# Designing a minibinder against a Big-1 domain-containing protein

The target is a Big-1 domain-containing protein from a Planctomycetales bacterium, possibly just one domain of it: MSRFLSTSLIVAISLLVGCSSTPDGQRPVAKTEVTVNYKGKPVEGATITFVASDDKHPAFGITDANGKAWITTYTPGDGAIVTAHMVSITKMQLDPKGNREVKDQEDPEYDPTAPPNMAPPKNMLPNKYQLVTTSGLKAEIKQIDKNEVTFDLDD

The starting binder has 68 residues: MRRSIKYLLRYDLEPMSRPSTEEALRDLLEQQARHYQKEYPEYAGISDEEIRRIAEELVAEAREEANQ

A model of the two together, with the target as the first chain:
């Protein structure tokens, strides 16, 4: 009886460890689809960042033409860690004037041998959403087949 | 003359927390590059192979930074 109990315990421990272990110290994730609207309209090309309030493993997604994004933490499309997250959202857009011909700038410091004026992309969403600490955006991710999270952004 | 795709990807990544795995970082960079490829005519001609190569270069740069 005791030898069978010890053997069964070893097998049970191995099965539990194998079933409950996460590879490479990874935390459990759940599939997550985010929808982003701004002033009632879907936002295409928005970058979403999830930062777990109790962990350092950020998750990311970029919205499509319908304002929808699948979230990635470790492997593409695996979702976000099953926990509470702080969220940030930005939409970086190229400023056409940042690529305009030098004559449009009429800058006396123009150098035709230098790279073109590389004005940085502009954030098209309110700046408060740029940082997880200022956005006020949160998501609680649960161990379910699909988490659906919607952010309705305003000025 | 225009900004290179590599410059745009590096700029977009700079303010963000980085993905914790190289596979997730590569996926994010390829998604961002495909967004530029789709949305801006001046980048529409960049091949999928070049997108992968640029993403791999940026992942290698991130690896070098982490080893310092």

The site combines target strands carrying Thr47, Phe60 and Ile62 with loops around Tyr74, Leu94 and Pro121. The binder meets it with two helices and the loop after each. All structures and outcomes here come from computation, with no experiment behind them. Each design is made from, and compared with, the best so far, called the incumbent.

## Design 1: Tyr7 to His

What does replacing Tyr7 with His do to binding?

Result: It greatly weakens predicted binding. Tyr7, in the first helix, rests against target Met118, whereas the His variant cannot be placed reliably. A smaller, more polar ring may cover that hydrophobic side chain poorly.

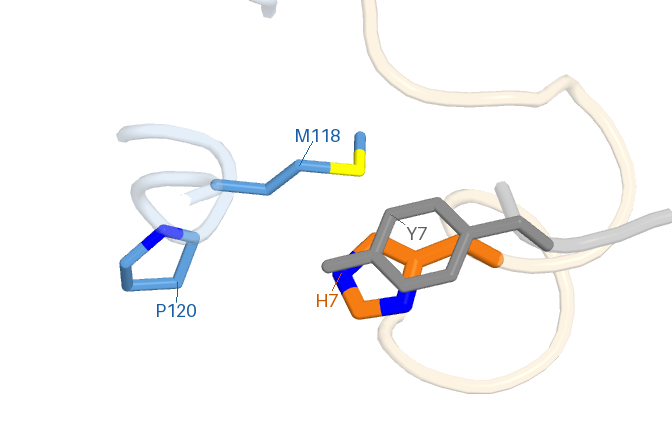
Tyr7 to His near target Met118 and Pro120, with the old side chain gray, the new one orange and target residues blue. Dashes in these pictures mark polar contacts in a single prediction; the text goes by what most predictions agree on, which may be fewer bonds.

## Design 2: Glu23 to Asn

Would one anticipate weaker predicted binding from Glu23 to Asn?

Result: Yes, binding is predicted to be much weaker. Glu23, in the second helix, lies against target Thr75 and Pro76, and with Asn no dependable complex emerges. Asn is shorter and less suited to helices, and either could matter.

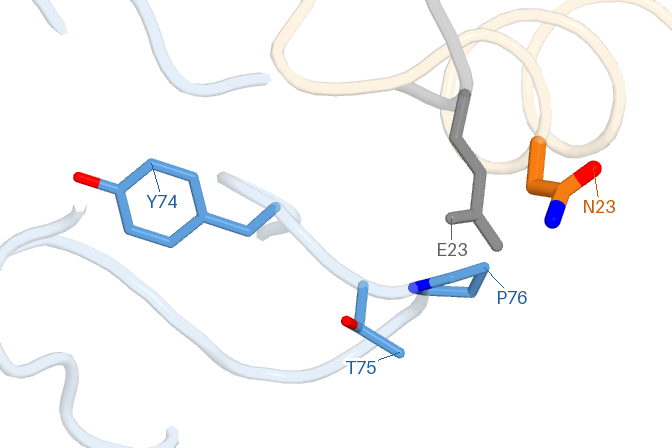
Glu23 to Asn beside target Tyr74, Thr75 and Pro76.

## Design 3: Thr21 to Met and Tyr40 to Leu

Were the binder to carry Thr21 to Met and Tyr40 to Leu, how would it fare?

Result: Likely far worse than the incumbent, with its position uncertain. Both original loop residues combine packing with a backbone hydrogen bond, Thr21 at target Tyr74 and Tyr40 at target Leu94. Each replacement removes a hydroxyl, but their effects cannot be separated.

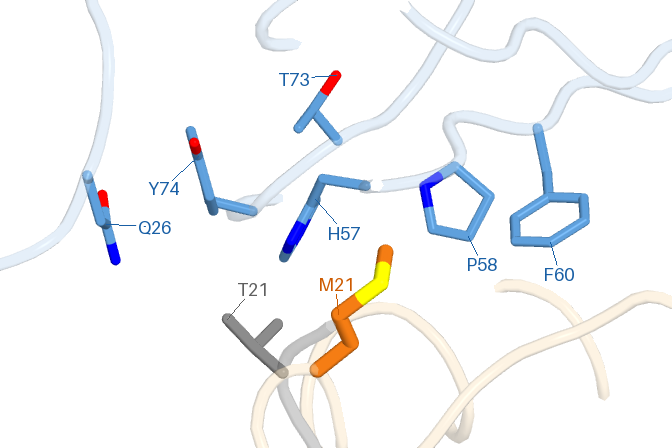
Thr21 to Met near target His57, Phe60, Thr73 and Tyr74.

## Design 4: Glu42 to Lys

After Glu42 to Lys, how well does this binder bind?

Result: Better than before, by prediction, and it becomes the incumbent. In the loop after the second helix, Glu42 only grazes target Leu94 and Asn99, while Lys grazes target Glu101. A positive charge may suit that acidic neighbour, though no salt bridge appears. The gain comes even as binder Asp27 loses its hydrogen bond to target Thr72 and binder Tyr36 its packing on target Leu94.

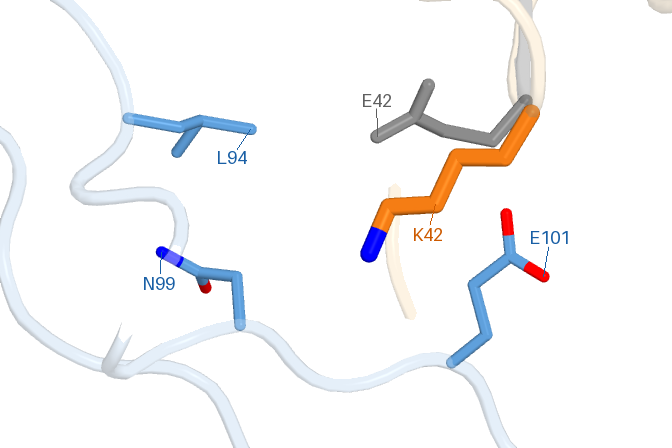
Glu42 to Lys near target Leu94, Asn99 and Glu101.

## Design 5: Tyr7 to Val

What does replacing Tyr7 with Val do to binding?

Result: It weakens predicted binding. Tyr7 has no lasting contact in this incumbent, whereas Val meets target Val102 and Pro116. However, the binder shifts and its Tyr11 leaves target Pro120. The new contacts apparently do not make up for that rearrangement.

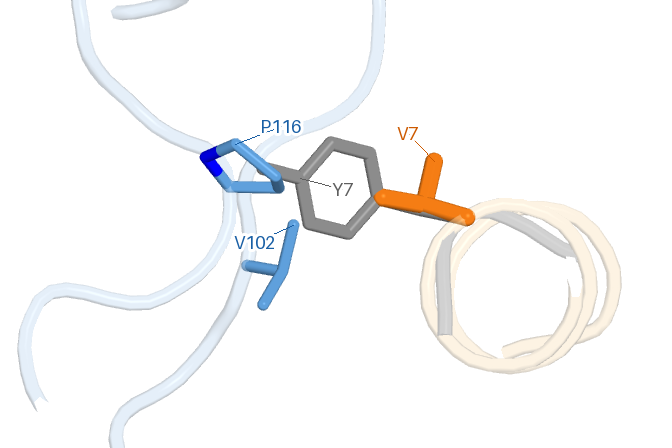
Tyr7 to Val near target Val102 and Pro116, with the old binder laid onto the new pose.

## Design 6: Gln32 to Asp

Would one anticipate weaker predicted binding from Gln32 to Asp?

Result: Yes, binding is predicted to be far weaker, and the complex becomes uncertain. Gln32 reaches from the second helix to target Ile62. Asp shortens that reach and brings a charge toward a hydrophobic surface, a plausible mismatch.

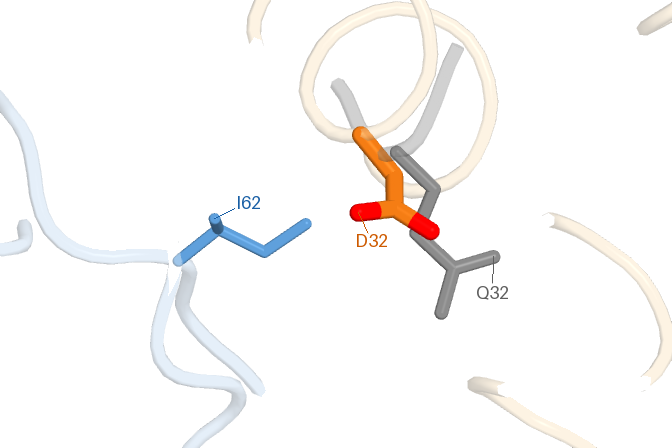
Gln32 to Asp beside target Ile62.

## Design 7: Pro19 to Met and Ser20 to Pro

Were the binder to carry Pro19 to Met and Ser20 to Pro, how would it fare?

Result: Likely on par with the incumbent, which stays. In the loop between the helices, Met19 keeps the contact with target Phe60 and adds Thr72 and Thr73. Pro20 keeps target His57 and Tyr74 and also meets Thr73. Binder Ser17 and Gln31 lose their packing, however, so gains and losses may cancel.

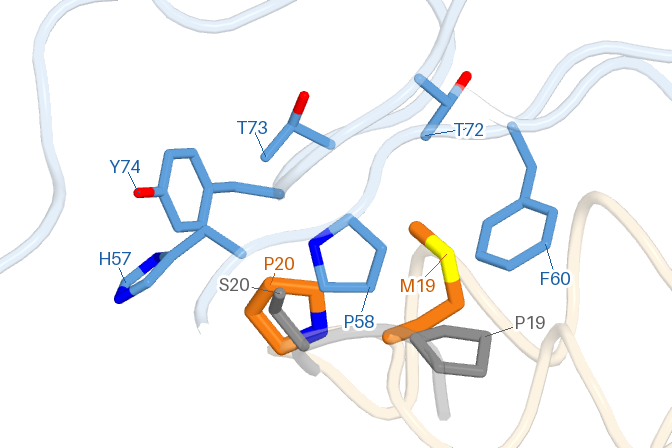
Pro19 to Met and Ser20 to Pro near target His57, Phe60, Thr72, Thr73 and Tyr74.

## Design 8: Tyr11 to Pro

After Tyr11 to Pro, how well does this binder bind?

Result: It is expected to bind less well than before. Tyr11, in the first helix, covers target Pro120 and Pro121, while Pro holds no lasting contact. The binder moves, and its Met16 and Ser17 leave target Phe60 and Pro58. Proline removes the aromatic ring and may also distort the helix.

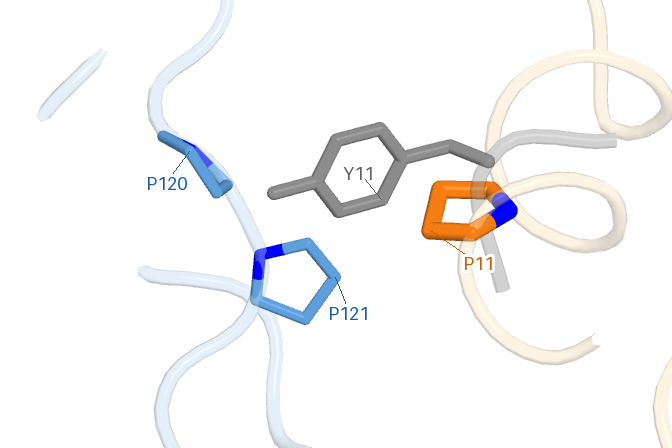
Tyr11 to Pro beside target Pro120 and Pro121.

## Design 9: Thr21 to Ser and Lys38 to Arg

What do Thr21 to Ser and Lys38 to Arg do to binding?

Result: They sharply weaken predicted binding, leaving no trustworthy placement. Thr21 grips target Tyr74, and Lys38, in the second helix, forms a salt bridge with target Glu44. Ser keeps the hydroxyl and Arg the charge, so shape may matter, though either replacement could be responsible.

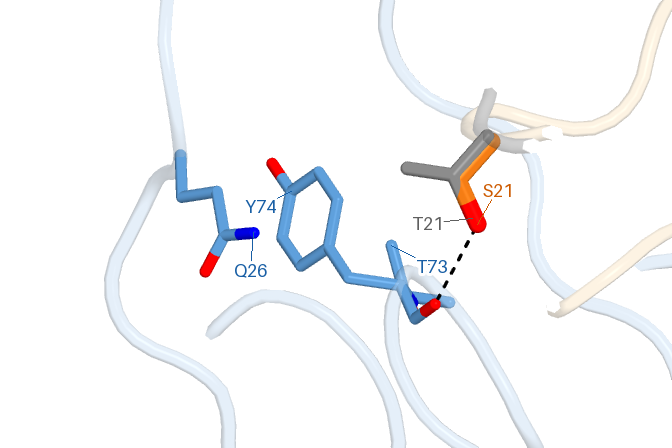
Thr21 to Ser near target Gln26, Thr73 and Tyr74.

## Design 10: Pro19 to Met and Glu39 to Gln

Would one anticipate weaker predicted binding from Pro19 to Met with Glu39 to Gln?

Result: No; binding is predicted to improve, and both replacements enter the incumbent. Met19 extends the packing on target Phe60 to Thr72. Glu39, in the second helix, sits near the like charge of target Glu44, while neutral Gln brushes target Lys91 and Gln93. The binder shifts, gaining hydrogen bonds from its Asp12 to target Thr47 and its Gln32 to the backbone of target Gly45. Added packing and relieved repulsion could both contribute.

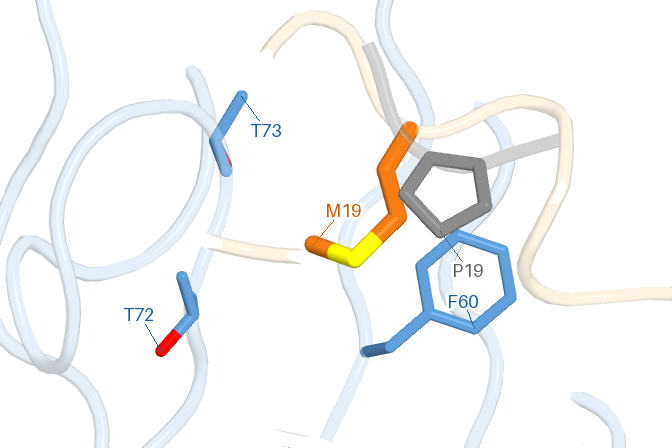
Pro19 to Met beside target Phe60, Thr72 and Thr73.

## Design 11: Ser20 to Pro

Were the binder now to carry Ser20 to Pro, how would it fare?

Result: Likely worse than the incumbent. Ser20 touches target Tyr74, and Pro adds His57 and Thr73. Yet binder Asp12 and Met16 both lose hold of target Thr47. A stiffer loop may seat the first helix less well, and might also have masked a benefit of Met19 in Design 7.

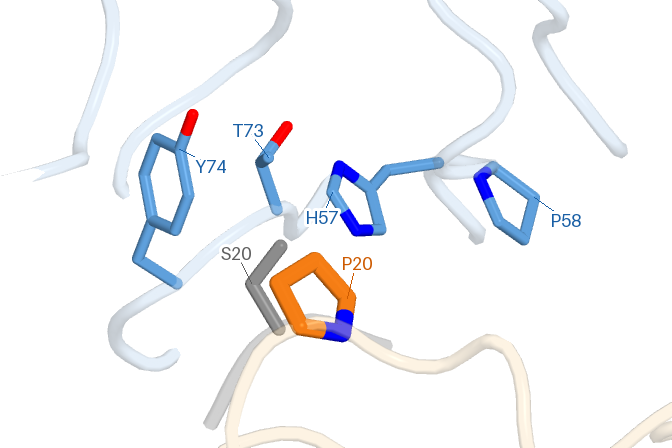
Ser20 to Pro near target His57, Pro58, Thr73 and Tyr74.

## Design 12: Tyr11 to Pro

After Tyr11 to Pro in the present incumbent, how well does the binder bind?

Result: Far less well than before, by prediction. Tyr11 now lies against target Met92 and Pro121, and the Pro variant has no convincing placement. Lost packing and a disturbed helix are again plausible causes.

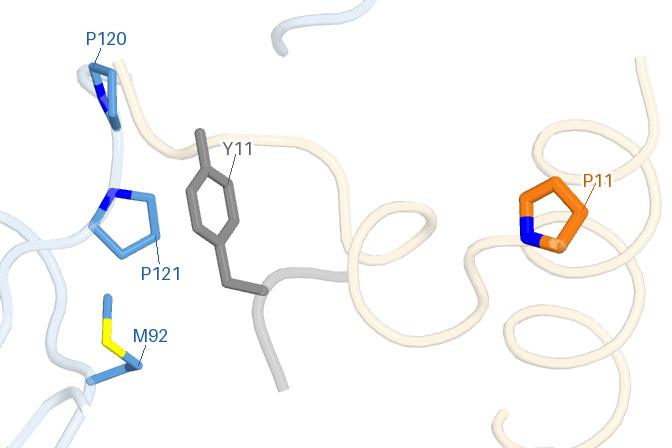
Tyr11 to Pro near target Met92, Pro120 and Pro121, with the variant laid onto the earlier pose.

## Design 13: Tyr36 to Phe

What does replacing Tyr36 with Phe do to binding?

Result: It weakens predicted binding. Either ring, on the second helix, only skims target Met92, so local contacts do not explain the loss. Farther away, binder Tyr7 leaves target Ala114 and Pro115, and binder Asp12 loses its bond to target Thr47. The hydroxyl may help position the helices.

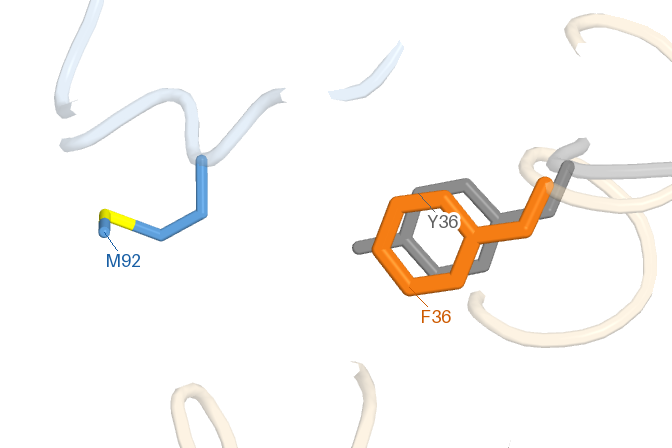
Tyr36 to Phe near target Met92.

## Design 14: Ser20 to Lys and Gln32 to Trp

Would one anticipate weaker predicted binding from Ser20 to Lys with Gln32 to Trp?

Result: Yes, binding is predicted to be much weaker, with no reliable arrangement. Ser20 sits against target Tyr74, while Gln32 packs against target Ile62 and hydrogen-bonds to Thr47 and the Gly45 backbone. Both replacements are bulkier, and either may crowd the interface.

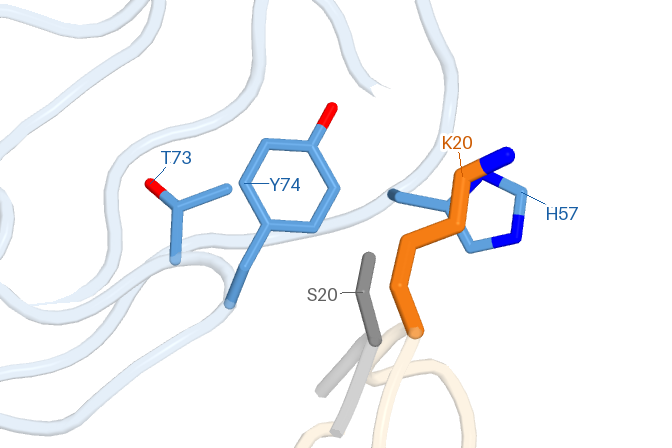
Ser20 to Lys near target His57, Thr73 and Tyr74.

## Design 15: Tyr7 to Arg and Met19 to Ile

Were the binder to carry Tyr7 to Arg and Met19 to Ile, how would it fare?

Result: Likely far worse than the incumbent. Tyr7 spans target Ala114, Pro115, Met118 and Pro121, of which Arg retains only Met118. Branched Ile19 keeps target Phe60 but no longer reaches Thr72. Packing thins at both positions, so neither can take sole blame.

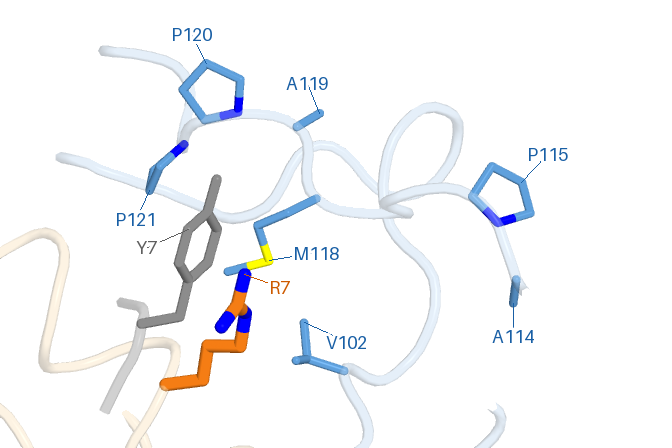
Tyr7 to Arg near target Ala114, Pro115, Met118 and Pro121.

## Design 16: Glu23 to Phe and Gln32 to Ile

After Glu23 to Phe and Gln32 to Ile, how well does this binder bind?

Result: It is expected to bind much less well than before. Phe23 only brushes target Pro76, where Glu rests firmly. Ile32 still meets target Ile62 but cannot make Gln's hydrogen bonds to target Gly45 and Thr47. Added hydrophobicity seems a poor substitute for fit, although the replacements are not tested separately.

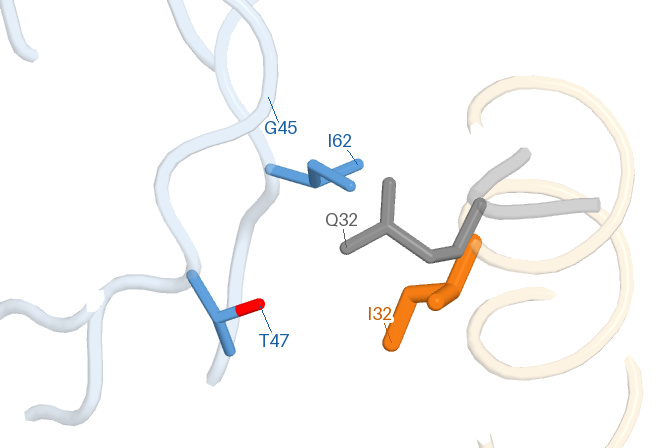
Gln32 to Ile beside target Gly45, Thr47 and Ile62.

## Design 17: Leu8 to Phe and Arg18 to Glu

What do Leu8 to Phe and Arg18 to Glu do to binding?

Result: They greatly weaken predicted binding and leave the placement in doubt. Leu8, in the first helix, nestles against target Leu94 and Pro121, where Phe may be too large. Arg18, in the loop between the helices, skims target Asp55 and Pro58, and Glu could repel that aspartate. Either explanation remains possible.

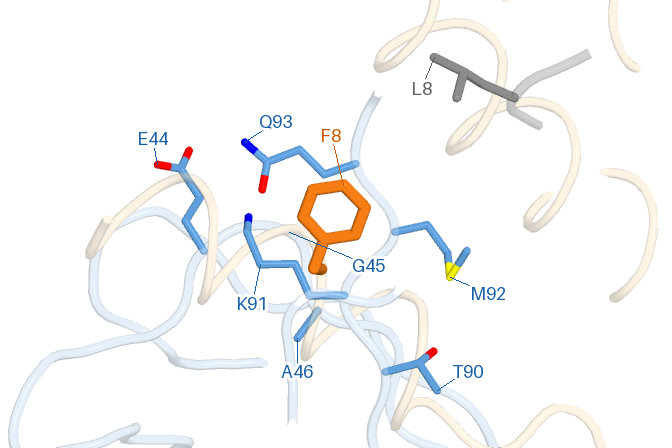
Leu8 to Phe with target Glu44, Gly45, Lys91, Met92 and Gln93, the variant laid onto the earlier pose.

## Design 18: Ser4 to Tyr and Pro15 to Ile

Would one anticipate weaker predicted binding from Ser4 to Tyr with Pro15 to Ile?

Result: No; binding is predicted to improve, and both first-helix replacements are kept. Ser4 hardly reaches target Pro115 and Met118, whereas Tyr packs against Pro116 and Met118. Like Pro, Ile15 lightly touches target Thr49 and Phe60, and it also skims Thr47, Thr90 and Met92. Binder Tyr7 gains hydrogen bonds to the backbone of target Met118 and Ala119. Broader packing and a more regular helix may both help.

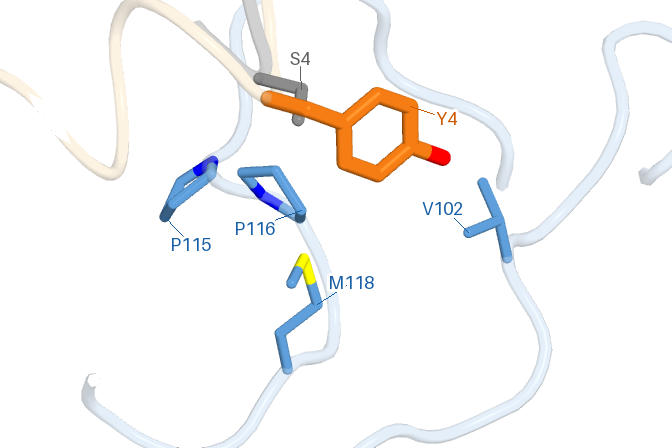
Ser4 to Tyr near target Val102, Pro115, Pro116 and Met118.

## The overall best design

Design 18 is the overall best, with a confidently modelled interface and far better predicted binding than the start. It carries Ser4 to Tyr, Pro15 to Ile, Pro19 to Met, Glu39 to Gln and Glu42 to Lys.

Its sequence is: MRRYIKYLLRYDLEIMSRMSTEEALRDLLEQQARHYQKQYPKYAGISDEEIRRIAEELVAEAREEANQ

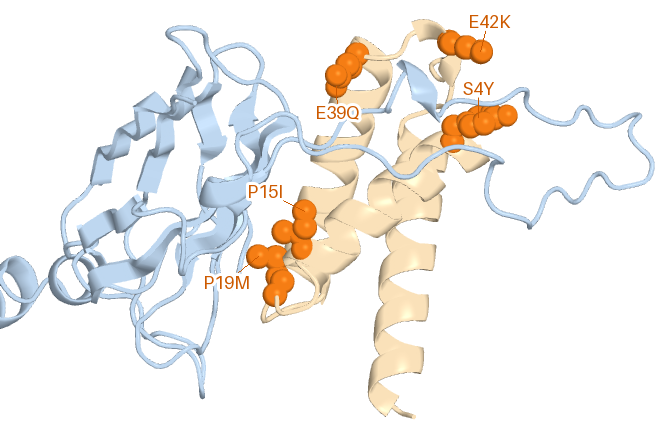
The whole final complex, with the target pale blue, the binder pale orange and side chains that differ from the start as orange spheres.

## What this target wants from a binder

The predictions favor tyrosines at binder positions 4, 7 and 11, covering the target's proline-rich loop from Pro116 to Pro121, with Leu8 alongside. Binder Met16, Met19 and Leu28 supply hydrophobic packing around target Phe60. Binder Thr21 and Tyr40 pair packing with backbone hydrogen bonds at target Tyr74 and Leu94, and Gln32 does likewise at target Ile62 and Gly45.

Charge is best matched to its neighbours. In the final model, binder Arg18 pairs with target Asp55 and binder Lys38 with target Glu44, while neutral Gln39 hydrogen-bonds to target Lys91 and Gln93. Position 42 favors Lys over Glu.

The predictions argue against proline at binder positions 11 and 20, His or Val at 7, Asn at 23, Asp at 32 and Phe at 36. Extra local contact is worth pursuing only when the rest of the interface stays well seated.